The target is a PEP-utilising enzyme mobile domain-containing protein from a Roizmanbacteria bacterium.

Target sequence: MAIILKGTPASLGVATGKVKILHNPSEIHKVNKGDILVTEMTDPLYMHAIRKAGGIITNIGGVLCHAAIVAREFKIPCIVGTINATTVLKDEQLVSMDATKGEIQDG

Starting nanobody, numbered sequentially along its chain: QVQLQESGGGLVQAGGSLRLSCAASGSIPSNSVDGWYRQAPGKQREFVAISFGTRSAYAGSVKGRFTISRDNAKNTVYLQMNSLEPEDTAVYYCNVESLRNDYWGQGTQVTVSA

Here is the predicted structure of the unmutated complex.
């Protein structure tokens, strides 16, 4: 029940899934359908991973960043601007994100 | 609508090279991401290479051996495959993806013999 990260709501909704931390676009294959994509920021090279993601969390960005725009288009829950999601979260960690509130919880 | 057709596959001995081509039936949008993926028998389709503008990324297993490129004048995406290994045997698929479109080719077989 504890909130472990907060950020800016960028695309509303809730999602639960396994965290996949991507440090560069060569890692897009790590993301399976429904996983929570976690990265510093996104750009067009991340598109294939984004399409499969059940949720998106970024360290930087605002409501007009690439991740936010694409997430709204695909109707994927998205929280941006969390500062340090890539270091606080761990690969394969199960999390729930509430992109309506901009909150991420363990489990 | 864009249709993609791969060619250039075939049988090659280990250590050899092939160049795959992916011809588009219409103009490929300049803001699209080009990609190559592969699927070996009994396995899931796996990422090989992607590019956008001057940037590219590769699966670790092919980095340094494969190169993705595009020739806009010919409406064609390429995959240059060098130092081929038997583990590279698969059906190779071309992909062109934008915000609203996700185009795939039908695939071309690459077989690398020991």
């Amino acid at each position: 029940m504890a909130i472990i990260l907060k950020g800016t709501p960028a695309s509303l909704g809730v999602a639960t899934g396994k965290v996949k931390i991507l440090h560069n676009p060569s890692e897009i294959h790590k993301v399976n359908k429904g996983d929570i994509l976690v990265t510093e920021m996104t750009d067009p090279l991340y598109m294939h991973a984004i399409r499969k993601a059940g949720g998106i969390i970024t360290n930087i960005g605002g409501v007009l960043c690439h991740a936010a725009i694409v997430a709204r288009e695909f109707k994927i829950p998205c929280i941006v601007g969390t500062i340090n999601a890539t270091t606080v979260l761990k690969d394969e960690q199960l999390v729930s994100m509430d992109a309506t509130k901009g909150e991420i919880q363990d489990g | 609508q864009v249709q993609l057709q791969e060619s250039g596959g075939g049988l090659v001995q280990a250590g050899g090279s092939l160049r795959l081509s992916c011809a588009a039936s219409g103009s490929i949008p300049s803001n699209s991401v080009d990609g190559w993926y592969r699927q070996a028998p009994g396995k899931q389709r796996e990422f090989v290479a992607i590019s956008f503008g001057t940037r590219s990324a590769y699966a670790g297993s092919v980095k340094g051996r494969f190169t993705i490129s595009r020739d806009n004048a010919k409406n064609t995406v390429y995959l240059q495959m060098n130092s081929l290994e038997p583990e590279d045997t698969a059906v190779y698929y071309c992909n062109v993806e934008s915000l609203r479109n996700d185009y795939w080719g039908q695939g071309t077989q690459v077989t690398v013999s020991a």

Every structure and effect on binding described here is a computed prediction, presumably a reasonable guess, and none was measured.

The first design combined R55I, E97D and D102E, and was computed to be strongly unfavorable. In the starting nanobody, Arg55 in CDR2 formed a salt bridge with target Asp43, and Glu97 in CDR3 formed one with target Arg51. Isoleucine has no charge and aspartate has less reach, so both pairings may have suffered, but the variant could not be placed reliably on the target.

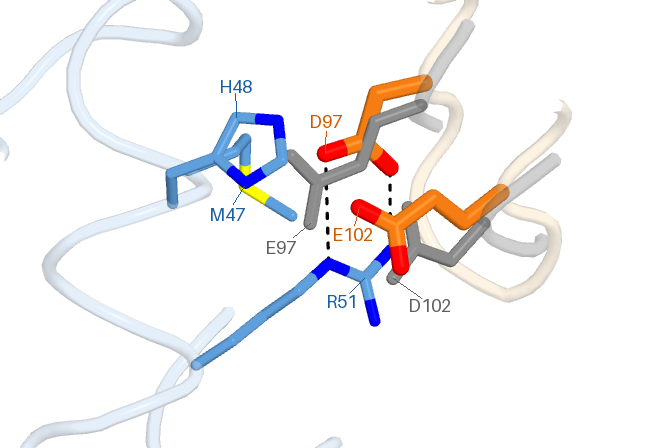
E97D and D102E near target Met47, His48 and Arg51, with old side chains gray, new ones orange and target residues blue. Dashes in these pictures mark polar contacts in a single prediction; the discussion ignores those that don't recur across predictions.

The CDR2 swaps I50V and S56A were computed to be strongly favorable and gave the new working design. Val50 kept isoleucine's contacts with target Ile28 and Leu45, while Ala56 grazed Leu45, which serine had not steadily reached. Small nonpolar side chains may suit this hydrophobic patch, although such modest contact changes hardly explain so large a gain.

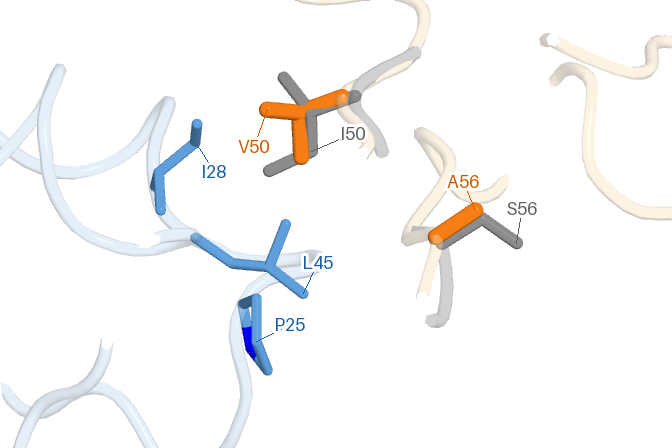
I50V and S56A with target Pro25, Ile28 and Leu45.

Next came R55Q with Y58L, a pair computed to be unfavorable. Neutral Gln55 lost the salt bridge to target Asp43 and only brushed Leu45, against which arginine had rested. Leu58, also in CDR2, gained a backbone hydrogen bond to target Ser26, apparently too little to compensate.

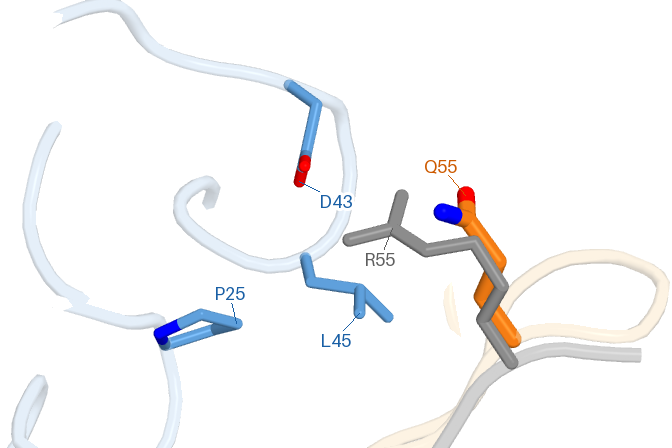
R55Q with target Pro25, Asp43 and Leu45.

For R55K with D102K, the computed effect was strongly unfavorable. Lys55 kept the positive charge yet made only faint contact with target Asp43 and Leu45, suggesting that arginine's length and broad guanidinium group mattered too. In CDR3, Lys102 still lay against target Arg51, but now set like charges together. Either swap could have been costly.

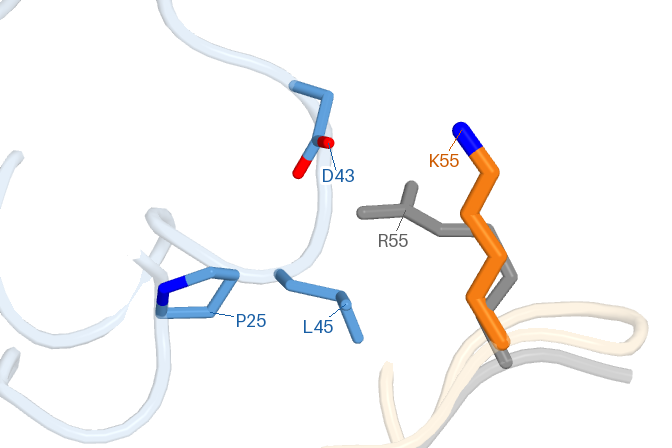
R55K with target Pro25, Asp43 and Leu45.

Y58G, E97L and L99V together were computed to be favorable and were carried forward. Leu97 gave up the salt bridge to target Arg51 but nestled against Met47, His48 and Arg51, while Val99 contacted target Glu73 and Phe74 where leucine had met Val70 and Glu73. Gly58, like tyrosine, only skimmed target Ser26. Binder Tyr37 and Asn95 gained hydrogen bonds to His48, although binder Arg100 lost its salt bridge to Glu73. A closer fit around Met47 and His48 may have outweighed the lost charge pairs.

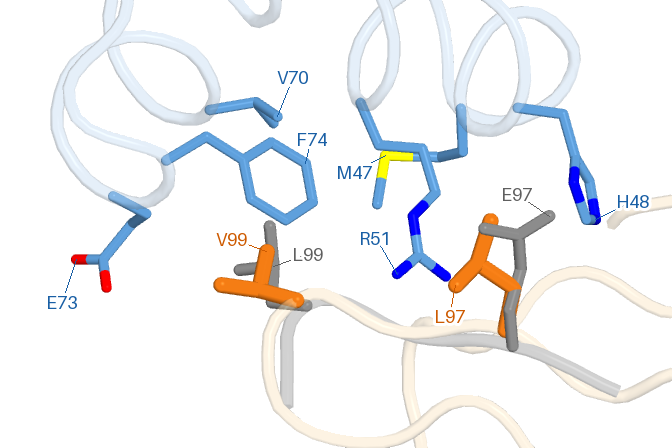
L99V and E97L with target Met47, His48, Arg51, Val70, Glu73 and Phe74.

A design carrying F52L, A57Y and L97S was computed to be unfavorable. In CDR2, Leu52 preserved the contacts with target Pro44 and Leu45, and Tyr57 added Leu45 to alanine's contact with Pro25. Ser97, however, traded leucine's broad packing for a hydrogen bond to target Arg51, and binder Tyr37 lost its bond to His48. The lost nonpolar surface was a plausible cause.

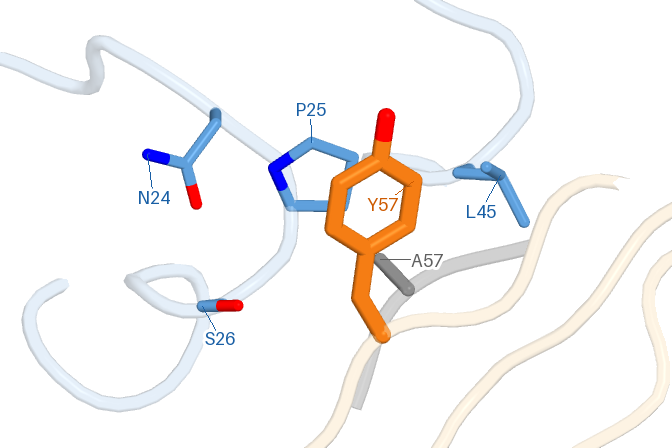
A57Y with target Asn24, Pro25, Ser26 and Leu45.

The swaps A57K, G58S and L97V were computed to be strongly unfavorable. Ala57 had sat against target Pro25, where a long, charged lysine might fit poorly, and valine shortened the side chain facing target Met47, His48 and Arg51. No dependable binding geometry emerged to test either idea.

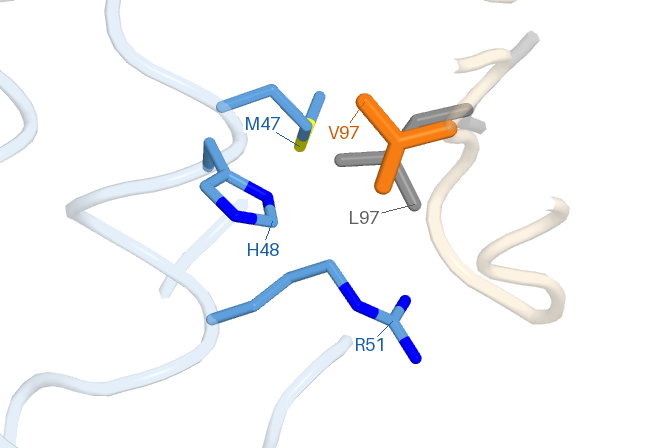
L97V with target Met47, His48 and Arg51.

Pairing G58D with V99A gave an unfavorable computed result. Asp58 made a backbone hydrogen bond to target Ser26, and binder Arg100 regained its salt bridge to target Glu73. Ala99 still touched Glu73 but no longer packed against Phe74, so giving up a hydrophobic contact may have cost more than the polar additions returned.

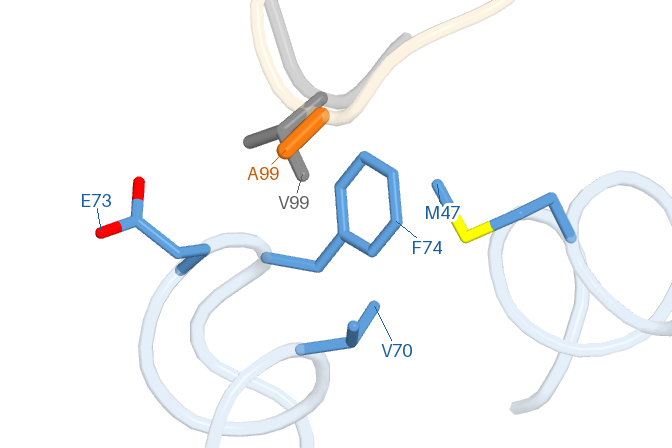
V99A with target Met47, Val70, Glu73 and Phe74.

A56G, N95V and D102L were computed, as a set, to be strongly unfavorable. In the working design, Asn95 in CDR3 hydrogen-bonded to target His48 and Asp102 formed a salt bridge with target Arg51. Neither nonpolar replacement could supply those interactions, and glycine may have loosened CDR2. The variant's placement was too uncertain to say more.

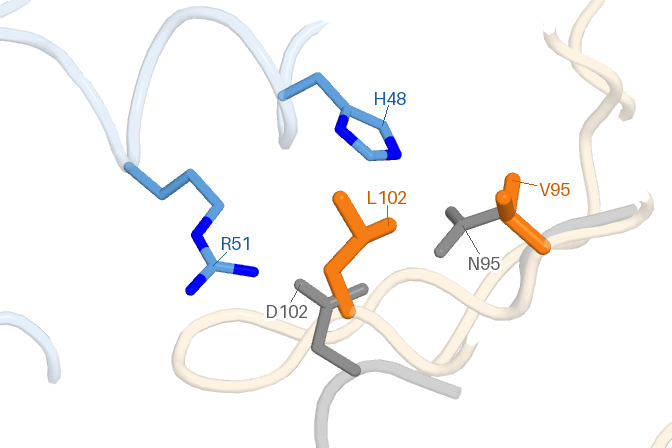
D102L and N95V, laid onto the earlier design's pose, with target His48 and Arg51.

With F52G and L97D, the design was computed to be strongly unfavorable. Removing the ring at binder position 52 abandoned target Pro44 and left only a glancing contact with Leu45. Asp97 formed a salt bridge with target Arg51 but stopped packing against His48, and binder Val50 lost target Ile28. The charge pair seemed a poor exchange for so much packing.

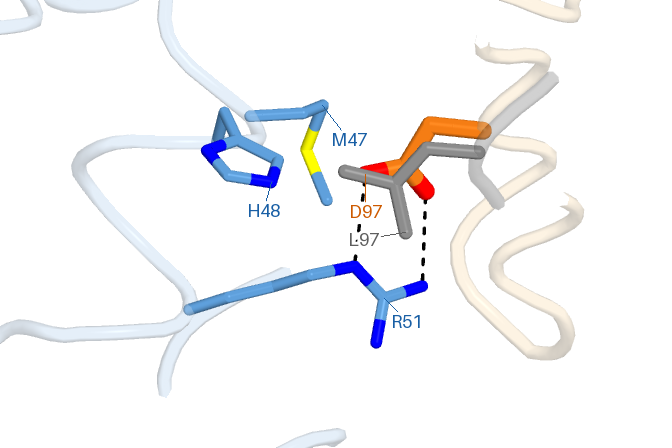
L97D with target Met47, His48 and Arg51.

S51Y with S98N was computed to be about neutral, and the working design stayed as it was. Binder position 51 in CDR2 only grazed target Leu45 before and after, as did position 98 in CDR3 with target Met47 and Phe74. Such marginal contact probably explained their tolerance of larger side chains.

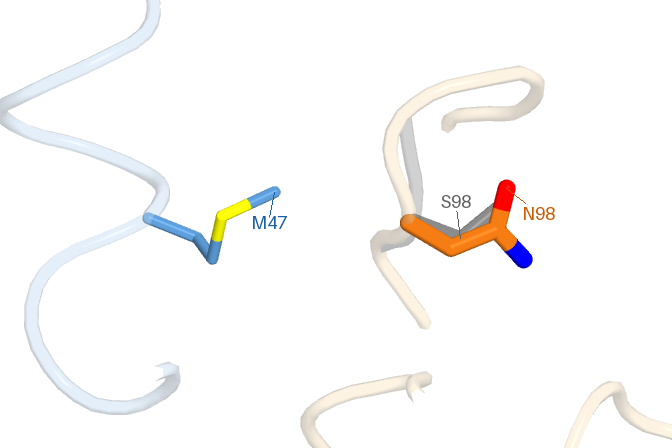
S98N with target Met47.

The combination of L97V and V99M was computed to be unfavorable. Val97 reached the same target residues as leucine, but binder Val33 lost its contact with target Met47, and binder Tyr37 its hydrogen bond to His48. Met99 contacted target Val70 in place of Phe74. Both swaps stayed hydrophobic, which suggested that shape counted as well.

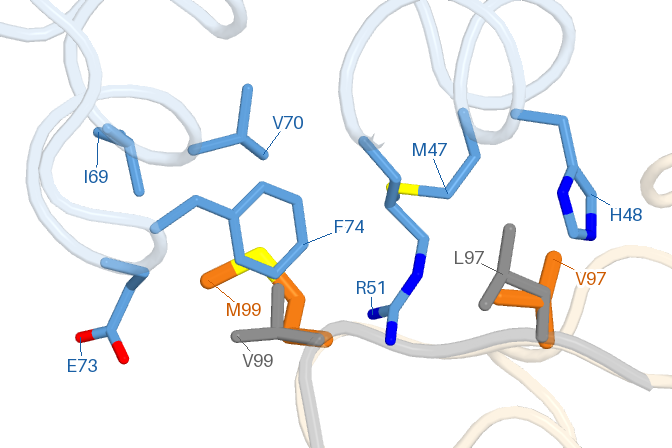
V99M and L97V with target Met47, His48, Arg51, Ile69, Val70, Glu73 and Phe74.

For A57G, G58R and S98A, the computed outcome was unfavorable. Without alanine's methyl group, Gly57 kept only a light touch on target Pro25, while Ala98 remained peripheral. Arg58 made a backbone hydrogen bond to target Ser26, as leucine and aspartate had, and again that bond came with no overall gain.

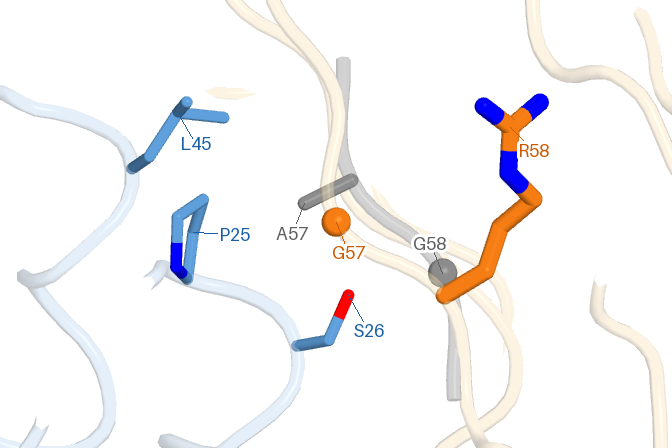
A57G and G58R with target Pro25, Ser26 and Leu45.

Introducing A59S and L97E was computed to be unfavorable. Ser59 in CDR2, like alanine, scarcely met target Ser26. Glu97 kept leucine's packing partners and added a salt bridge to target Arg51 and a hydrogen bond to His48, but binder Tyr37 and Asn95 both lost their bonds to that histidine. Glutamate may have competed with its own neighbors while paying to shed water.

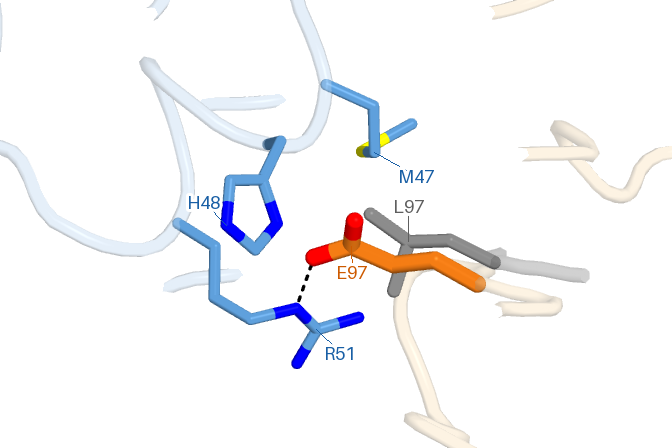
L97E with target Met47, His48 and Arg51.

R55M, N95F and V99R produced a design computed to be strongly unfavorable. The swaps removed the groups that had paired with target Asp43 and His48, and put a long, charged side chain where valine had met target Glu73 and Phe74. Any of these could have mattered, since the complex was not modelled with confidence.

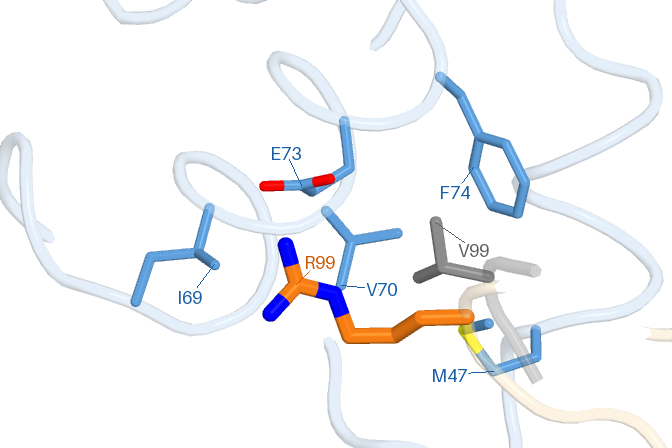
V99R, laid onto the earlier design's pose, with target Met47, Ile69, Val70, Glu73 and Phe74.

The computed effect of F52W, A56E and L97Y was strongly unfavorable. Trp52 and Tyr97 kept their predecessors' packing partners, Tyr97 added a hydrogen bond to target Arg51, and Glu56 still skimmed target Leu45. Binder Val33 lost target Met47, but the contacts did not account for the size of the drop. Crowding by larger rings, or a charge beside Leu45, might have contributed.

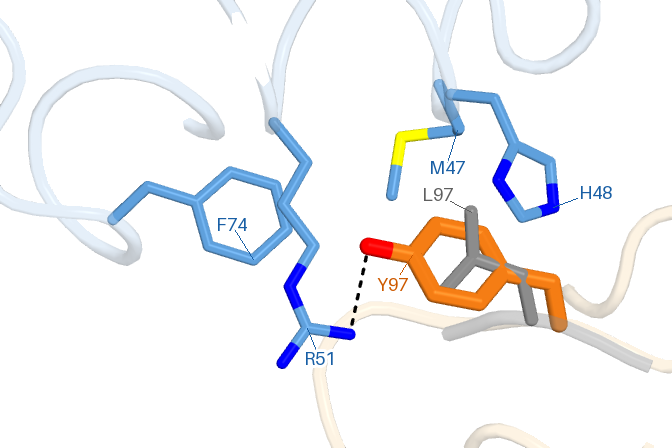
L97Y with target Met47, His48, Arg51 and Phe74.

N31D, S51I and F52H were computed to be favorable and became part of the working design. Asp31 in CDR1 came lightly into contact with target Pro44, and Ile51 remained at the edge of Leu45. His52 kept a ring against Pro44 but released Leu45, which binder Val33 now contacted, while binder Val50 lost target Ile28. A smaller ring may have let CDR1 settle closer, though no swap was tested alone.

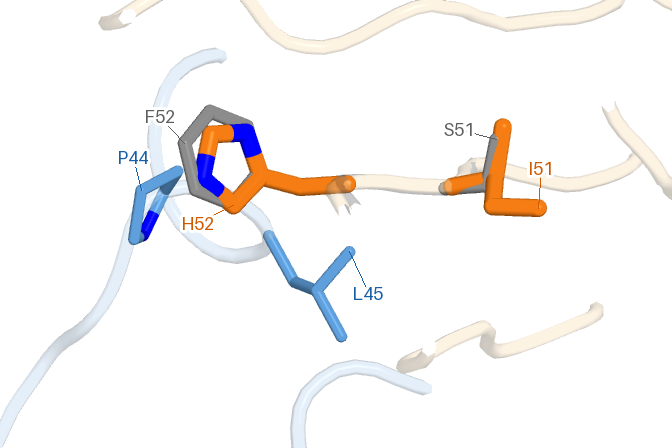
F52H and S51I with target Pro44 and Leu45.

That design was the best overall, computed to be strongly favorable relative to the start and with a confidently predicted interface. It carried N31D, I50V, S51I, F52H, S56A, Y58G, E97L and L99V.

Final sequence: QVQLQESGGGLVQAGGSLRLSCAASGSIPSDSVDGWYRQAPGKQREFVAVIHGTRAAGAGSVKGRFTISRDNAKNTVYLQMNSLEPEDTAVYYCNVLSVRNDYWGQGTQVTVSA

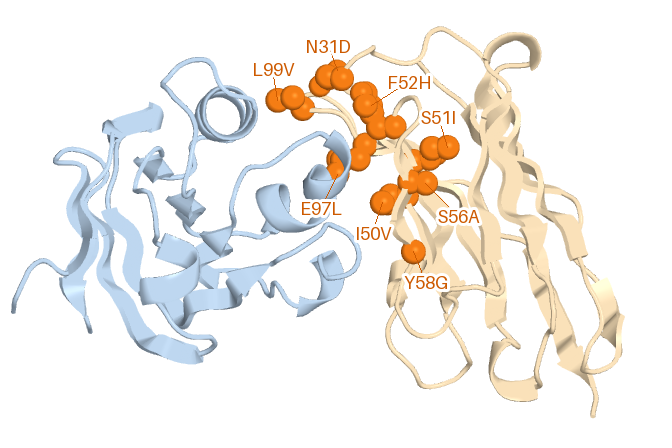
The whole final complex, with the target pale blue, the binder pale orange and side chains that differ from the start as orange spheres.

For this target, the predictions favor modestly sized, mostly nonpolar side chains over the helical surface at Pro44, Leu45 and Met47. In the binder, that meant Val33, Val50 and a compact ring such as histidine at 52. Leucine was preferred at 97, against target Met47, His48 and Arg51, and valine at 99, against Glu73 and Phe74. Binder Phe47 in the framework covered target Ser26 and Ile28, and Ala57 covered Pro25.

Around this packing, the predictions favor specific polar partners: binder Arg55 for target Asp43, Tyr37 and Asn95 for target His48, Asp102 for target Arg51, and Arg100 for target Glu73. Binder positions 51 and 98 appeared tolerant.

They argue against replacing the binder's Arg55, even with lysine, losing its hydrogen bonds to target His48, or putting polar, smaller or bulky residues at 97. Glycine or tryptophan at 52 and positive charge at 102 also appeared only in poorer designs. Because swaps always came in groups, these preferences remain inferences, but an added hydrogen bond or salt bridge repeatedly failed to improve predicted binding when packing or existing bonds were lost with it.